# Fitting an antibody to the sheet of a ThiS family protein

An exposed beta sheet poses an awkward chemical problem: a binder has to cover aromatic and aliphatic side chains while accommodating the polar groups beside them. Here the sheet belongs to a ThiS family protein from Bacillota, and the binder is an antibody Fv.

Target sequence: MAKVTVKLFGVMRLDSKISGAQIEIERISDIFNVLNENIKSEAPQEKLLSFNDAVVFVNGERCKKKSFKPSNGDEIWLMSPSSGG

Starting Fv: VH: DVQLQESGPSLVKPSQTLSLTCSVTGDSIDDDIWSWIRKFPGNRLEYMGYVLINGESGYNPSLKSRISITRDTSKNQYYLDLNSVTTEDTATYYCANYALYYWGQGTLVTVSA VL: DIVLTQSPATLSVTPGNSVSLSCRASQSIHKLLHWYQQKSHESPRLLIKYASERMSGIPSRFSGSGSGTDFTLSINSVETEDFGMYFCQQPKGYLRTFGGGTKLEIK

Predicted starting complex, target first:
């Protein structure tokens, strides 16, 4: 388990109503489980988050593996893919 | 392999705008965050700013009123514009990805009358 | 703002001897510190990420240690190709920051 800071940008932030959180996780995919539980509880009409719809950066490095295990103090950014794609 | 290359003028007059291009090959600029860095005479490095995958930019506060970083995804390029230059802007300018794993070769820009 | 302070500014060393380079952060950055080498007329090259993780292709004589605020880059048995500038860099927050650098030069 690692204590990380998660920040959401653009459409991810607007659709989820979440700008950031400090959470404890084992792997990147856990972020979506934790945030989705909060969305289901606090804003049930809002869209759930998916790793497949996100572009993930760990301390500024692109992360393509949802099984990646972060470390304490890591900053994780969730962004939407570019519309040019 | 990702490759970056800076291009633009090597000499700029004071008060003019310094404009540089970074050409990226081996990856799509849509898939990363991209940076400009400069190295002054005397070997000090300064991180100038970045452009996000959604096209939004962030800048070093010391440059914020003078700097613009933009991109053109159809050309797979991103750009630096630095307005109102002085001789203190003489430096080697590098493009790089946000993680700073991939760097261009650098281009020396001299600001002189 | 996180400030990285590198010391010493210059290290003079005879090849074959070992050296240690220091980087201090103004506040805890955990292990979020990278080390770069820059030789004359070259771009910076990432040596060590996250304080101690050596990049592929970097000789084992380079090692990194530390966490929190105090970090060290060690070069065991310096070779002639090792002379140049060494920078520490932190990836926390939106902007990247660099230390002032240590010049490693032949004695």
């Amino acid at each position: 388990m690692a204590k990380v800071t998660v920040k959401l940008f653009g459409v991810m932030r607007l659709d989820s109503k979440i700008s950031g959180a400090q959470i404890e996780i084992e792997r990147i995919s856990d972020i979506f489980n934790v945030l989705n539980e909060n969305i289901k509880s606090e804003a049930p009409q809002e869209k759930l988050l998916s790793f497949n719809d996100a572009v993930v950066f760990v301390n500024g490095e692109r992360c393509k593996k949802k099984s990646f295990k972060p470390s304490n103090g890591d900053e994780i950014w969730l962004m939407s893919p570019s519309s040019g794609g | 392999d990702v490759q970056l290359q800076e291009s633009g003028p090597s000499l700029v007059k004071p008060s003019q705008t310094l404009s540089l291009t970074c050409s990226v090959t081996g990856d799509s600029i849509d898939d990363d965050i991209w940076s400009w860095i400069r190295k002054f005479p005397g070997n000090r490095l300064e991180y100038m700013g970045y452009v996000l995958i959604n096209g939004e930019s962030g800048y070093n506060p010391s440059l914020k009123s003078r700097i613009s970083i933009t991109r053109d995804t159809s050309k797979n390029q991103y750009y630096l514009d630095l307005n109102s230059v002085t001789t203190e802007d003489t430096a080697t300018y590098y493009c790089a990805n946000y993680a700073l794993y991939y760097w261009g070769q650098g281009t020396l820009v001299t600001v002189s009358a | 703002d996180i400030v990285l302070t590198q010391s010493p500014a210059t290290l003079s060393v005879t090849p074959g001897n070992s050296v240690s380079l220091s980087c201090r952060a103004s506040q805890s950055i955990h292990k979020l510190l990278h080390w770069y080498q820059q030789k004359s007329h070259e771009s910076p090259r990432l040596l060590i990420k996250y304080a101690s993780e050596r990049m592929s292709g970097i000789p084992s004589r380079f090692s990194g240690s530390g966490s929190g605020t105090d970090f060290t880059l060690s070069i065991n048995s310096v070779e002639t190709e090792d002379f140049g500038m060494y920078f520490c860099q932190q990836p926390k927050g939106y902007l990247r920051t660099f230390g002032g650098g240590t010049k490693l030069e032949i004695k």

All structures and binding outcomes here are predicted, not measured. HC and LC mark the binder's heavy and light chains, each numbered sequentially rather than by an antibody scheme. The parent sequence is the best design so far.

## The LC CDR3 loop

The predicted effect of R to T at LC position 96 is strongly detrimental. The arginine only grazes target N59 and G60, but threonine holds no steady contact, and the Fv docks differently. The long side chain may help set the binding orientation.

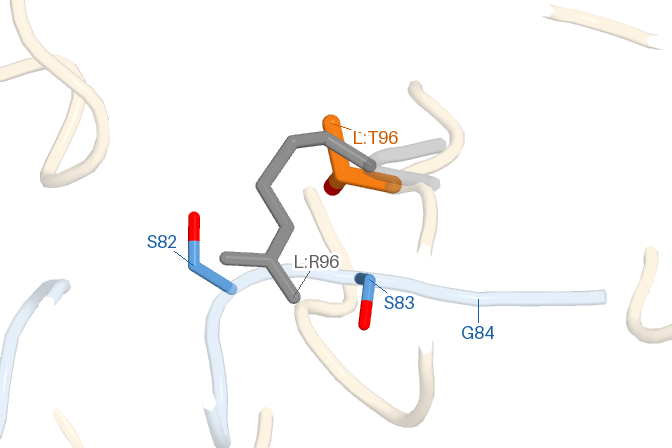
R to T at LC position 96 near target S82, S83 and G84, with the old binder laid onto the new pose (old side chain gray, new orange, target residues blue). Each close-up shows one of several predicted models, with close polar atoms joined by dashes; the text counts only contacts that most of the models share.

As far as modelled binding goes, Y to E at LC position 94 is neutral. Tyrosine hydrogen-bonds to target K7 and lies against K7, F9 and W77, whereas glutamate keeps only W77. A new bond from LC R96 to the target N59 backbone may compensate. Neither substitution so far is kept.

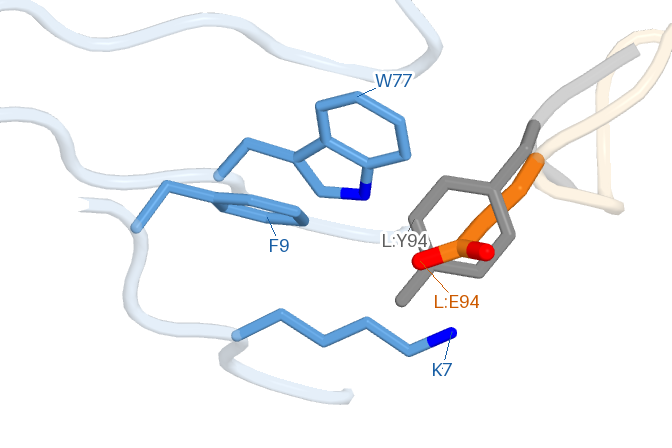
Y to E at LC position 94, with target K7, F9 and W77.

## The sheet and its flanking turns

Next come Y to H at HC position 98 and H to Y at LC position 30, together predicted to enhance binding. HC H98 still meets target G60 and W77, while the larger LC Y30 covers target N72 as well as G73. HC Y50 also gains contact with target W77. Broader coverage may explain the gain, though neither substitution can be credited alone. Both enter the parent sequence.

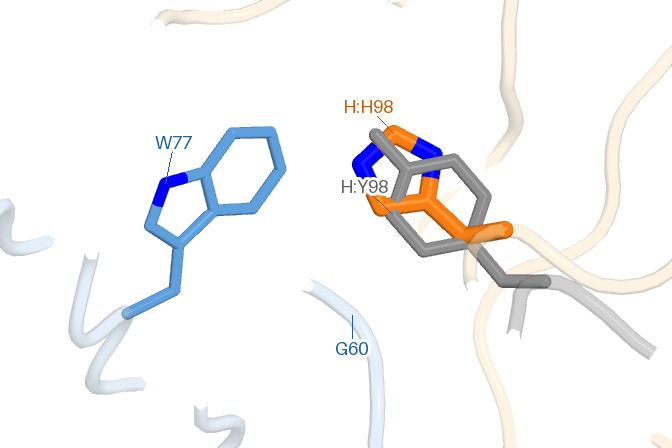
Y to H at HC position 98, with target G60 and W77.

Calculations indicate that Y to I at LC position 50 strongly disfavors complex formation. Tyrosine hydrogen-bonds to target N59, whereas isoleucine has no polar group and hardly reaches it. LC P91 loses its contact with N59 too, suggesting that the tyrosine helps seat this turn. Tyrosine stays.

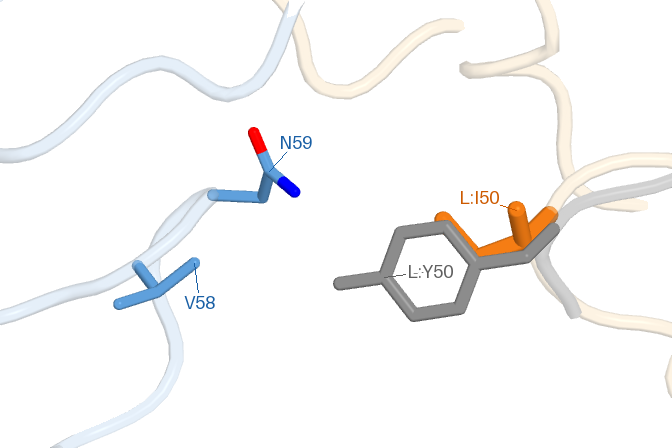
Y to I at LC position 50, with target V58 and N59.

L to F at HC position 52, paired with L to P at LC position 32, is expected to weaken binding greatly. Phenylalanine keeps target M79 but trades F9 and W77 for V55 and F57, while HC I53 loses target V55 and M79. LC position 32 shifts from target G73 to N59. Crowding by the ring or backbone strain from proline could be responsible, and both are dropped.

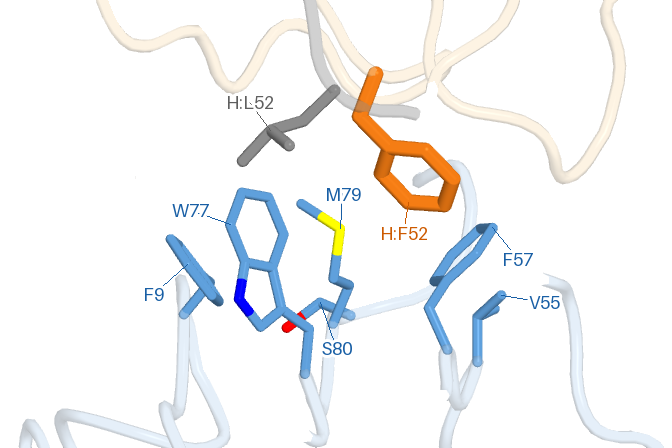
L to F at HC position 52, with target F9, V55, F57, W77 and M79.

## The CDR1 loops and LC CDR3

The computed effect of D to T at HC position 30 is neutral. A marginal contact with target S82 disappears, and HC D31 gains a backbone hydrogen bond with target R62. Little seems to depend on this aspartate here, and the parent sequence stands.

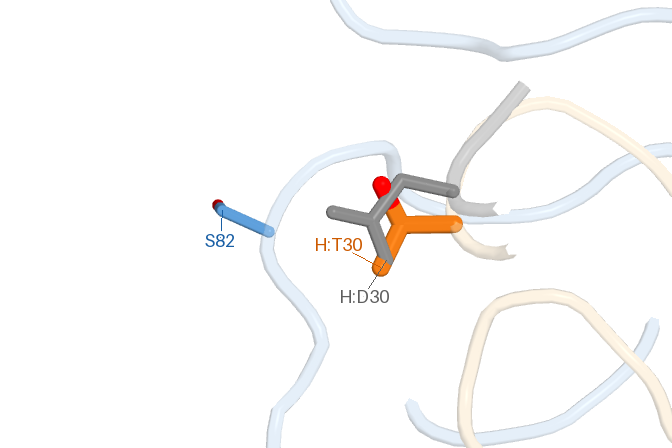
D to T at HC position 30, with target S82.

For predicted binding, Y to N at LC position 30 with Y to F at LC position 94 is highly detrimental. Asparagine only skims target N72 and G73, and phenylalanine keeps target F9 and W77 but loses K7. HC Y50 and L52 also come off W77. Since position 94 tolerates glutamate, losing the ring at 30 is the likelier cause, although this trial cannot separate them. Neither is kept.

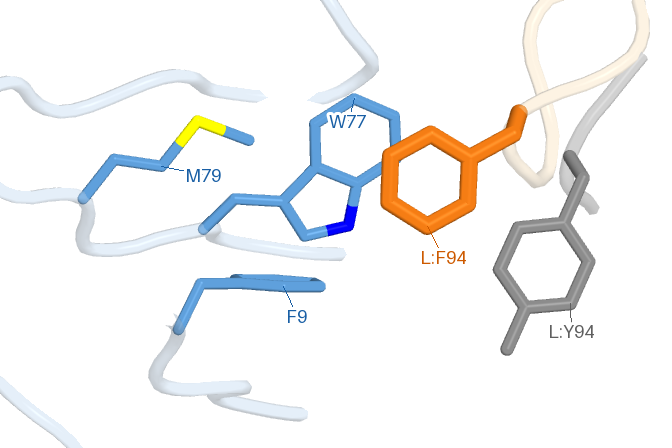
Y to F at LC position 94, with target F9, W77 and M79 and the old binder laid onto the new pose.

For D to N at HC position 32, the prediction is enhanced binding. Aspartate brushes target F57 and G60, asparagine brushes F57 and R62, and HC D30 settles against target S82. These small shifts hardly explain the result, though a neutral amide may be cheaper to shield from water than a carboxylate. HC N32 joins the parent sequence.

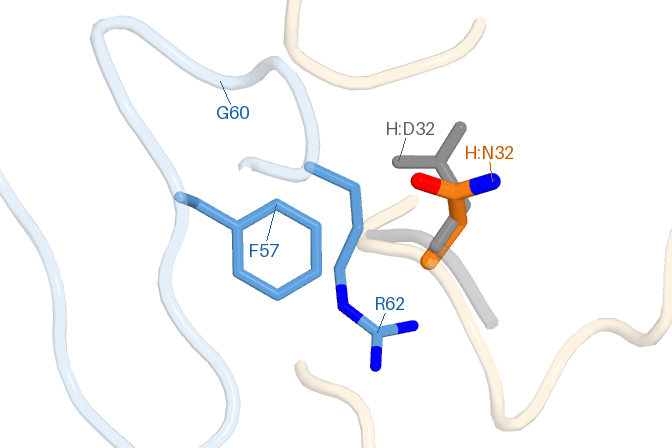
D to N at HC position 32, with target F57, G60 and R62.

Calculations indicate that D to T at HC position 30 with P to S at LC position 91 disfavors the complex. Threonine gives up target S82, and serine sits loosely by target N59 and E75, where proline rests against N59. The threonine is neutral in its earlier trial but now removes a firmer contact, so either substitution could contribute. Both are discarded.

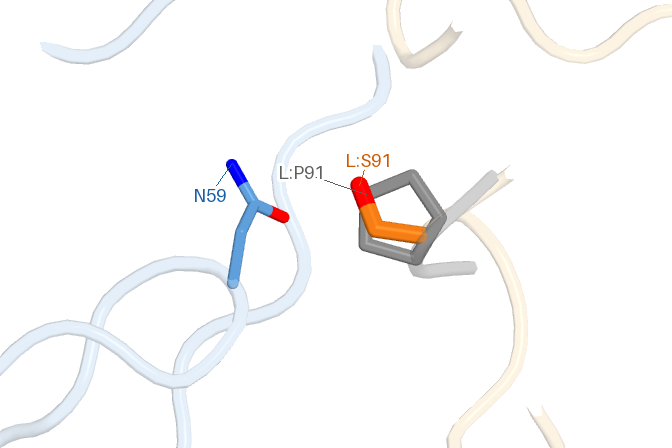
P to S at LC position 91, with target N59.

## HC CDR2 and the LC loops

Y to W at HC position 50 is expected to leave binding as it is. The larger ring adds target F9 to the existing W77 contact, but the extra aromatic surface brings no evident benefit. Tyrosine remains.

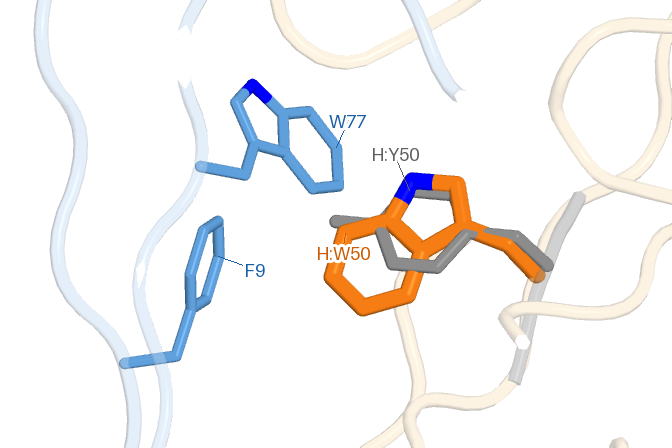
Y to W at HC position 50, with target F9 and W77.

The predicted effect of P to R at LC position 91 is severely detrimental. Arginine replaces proline's packing against target N59 with a hydrogen bond to its backbone. However, LC Y50 switches from N59 to target E61, and HC A99 leaves target G60. The bulky, charged side chain probably disrupts the fit around this turn, so proline stays.

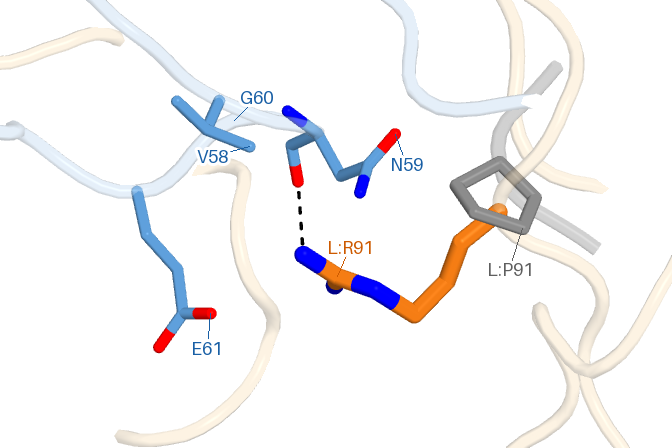
P to R at LC position 91, with target V58, N59, G60 and E61.

As far as computed binding goes, I to P at HC position 53 is neutral. Proline loses target V55 and P81 but retains F57 and M79, which may be the hydrophobic contacts that matter most here. The parent sequence keeps isoleucine.

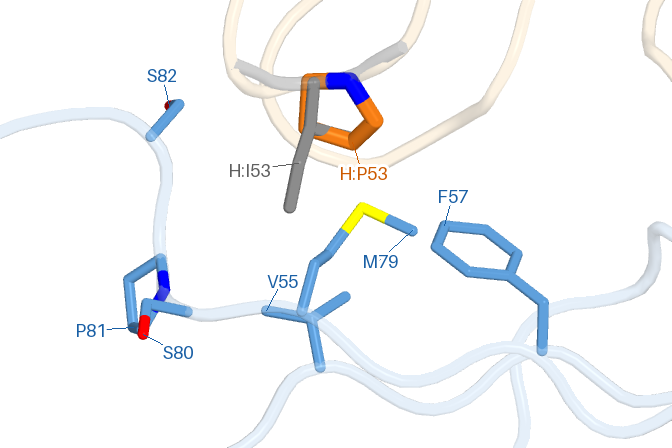
I to P at HC position 53, with target V55, F57, M79 and P81.

Next are Y to H at LC position 30 and Y to E at LC position 94, predicted to do little to binding. Histidine still covers target N72 and G73. Glutamate loses target F9 but keeps W77 and forms a salt bridge with K7, plausibly a fair exchange. The pair is not adopted.

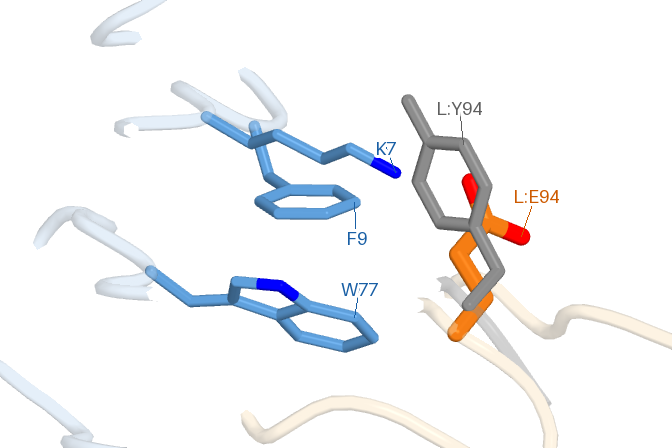
Y to E at LC position 94, with target K7, F9 and W77.

## Beside target G10 and G60

Calculations indicate that N to S at HC position 54 is neutral toward complex formation. A faint contact with target G10 goes, as does the HC E56 hydrogen bond to its backbone, suggesting that this edge contributes little. Asparagine stays.

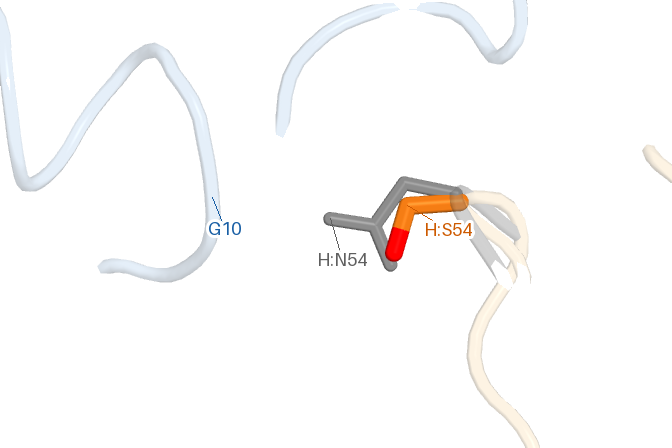
N to S at HC position 54, with target G10.

N to D at HC position 54 with H to L at HC position 98 leaves modelled binding about the same. Aspartate remains at the fringe of target G10, and leucine meets target G60 and W77 as histidine does, so a ring seems optional. LC P91 and R96 lose their contacts with target N59 without apparent net cost. Neither substitution is retained.

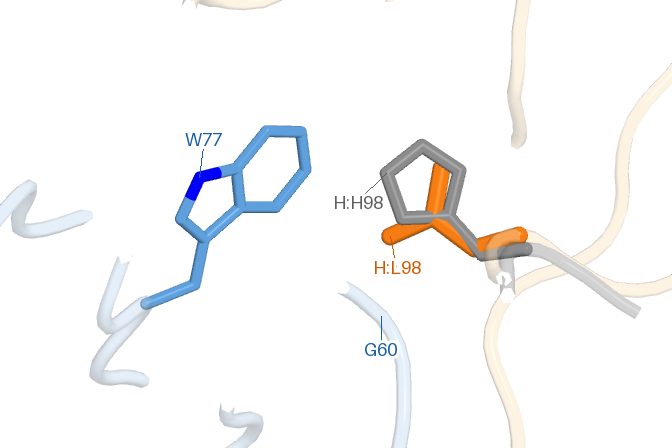
H to L at HC position 98, with target G60 and W77.

The predicted effect of H to M at HC position 98 with P to N at LC position 91 is neutral. Methionine preserves the packing against target G60 and W77. Asparagine bonds to the target N59 backbone as arginine does, but LC Y50 keeps its own bond to N59, which may explain the tolerance. The parent sequence is unchanged.

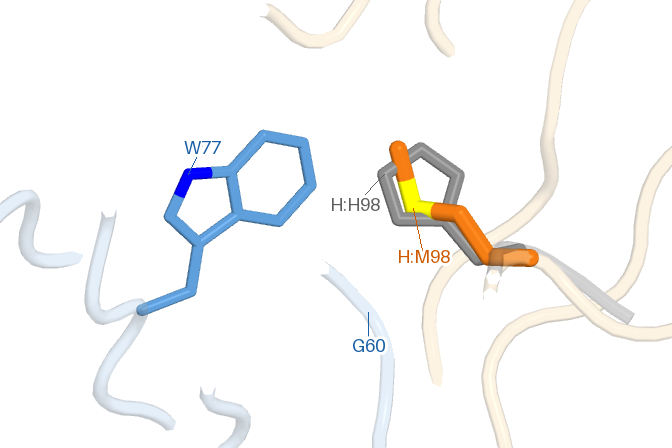
H to M at HC position 98, with target G60 and W77.

## The whole interface

The best design carries D to N at HC position 32, Y to H at HC position 98 and H to Y at LC position 30. It is predicted to bind far better than the starting Fv, with a confidently modelled interface.

Final Fv: VH: DVQLQESGPSLVKPSQTLSLTCSVTGDSIDDNIWSWIRKFPGNRLEYMGYVLINGESGYNPSLKSRISITRDTSKNQYYLDLNSVTTEDTATYYCANHALYYWGQGTLVTVSA VL: DIVLTQSPATLSVTPGNSVSLSCRASQSIYKLLHWYQQKSHESPRLLIKYASERMSGIPSRFSGSGSGTDFTLSINSVETEDFGMYFCQQPKGYLRTFGGGTKLEIK

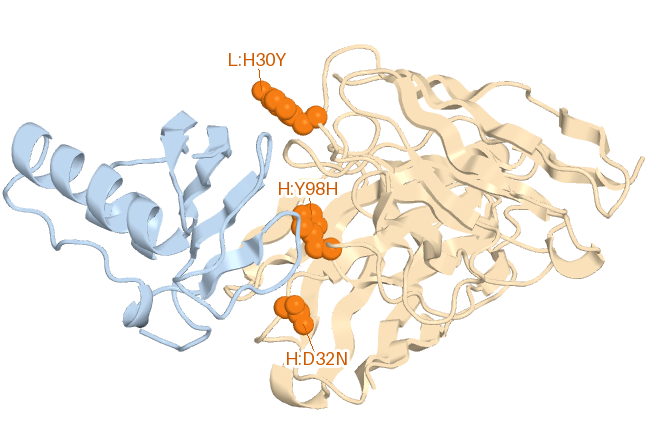
The final complex, with the target pale blue, the binder pale orange and side chains that differ from the start as orange spheres.

The predictions favor hydrophobic cover over target F9, F57, W77 and M79, supplied by HC I33, Y50, L52 and I53 and LC Y94. Enlarging these side chains shows no benefit where tried. At HC 98, histidine, leucine and methionine all appear to fit against target G60 and W77, while LC 94 also accepts glutamate beside target K7.

At the edges, they favor LC Y50 hydrogen-bonded to target N59, a compact proline or asparagine at LC 91, arginine at LC 96, a ring at LC 30 over target N72 and G73, and asparagine over aspartate at HC 32. They argue most directly against isoleucine at LC 50, arginine at LC 91 and threonine at LC 96, all around target N59. Phenylalanine at HC 52 combined with proline at LC 32 is also best avoided, as is asparagine at LC 30 combined with phenylalanine at LC 94.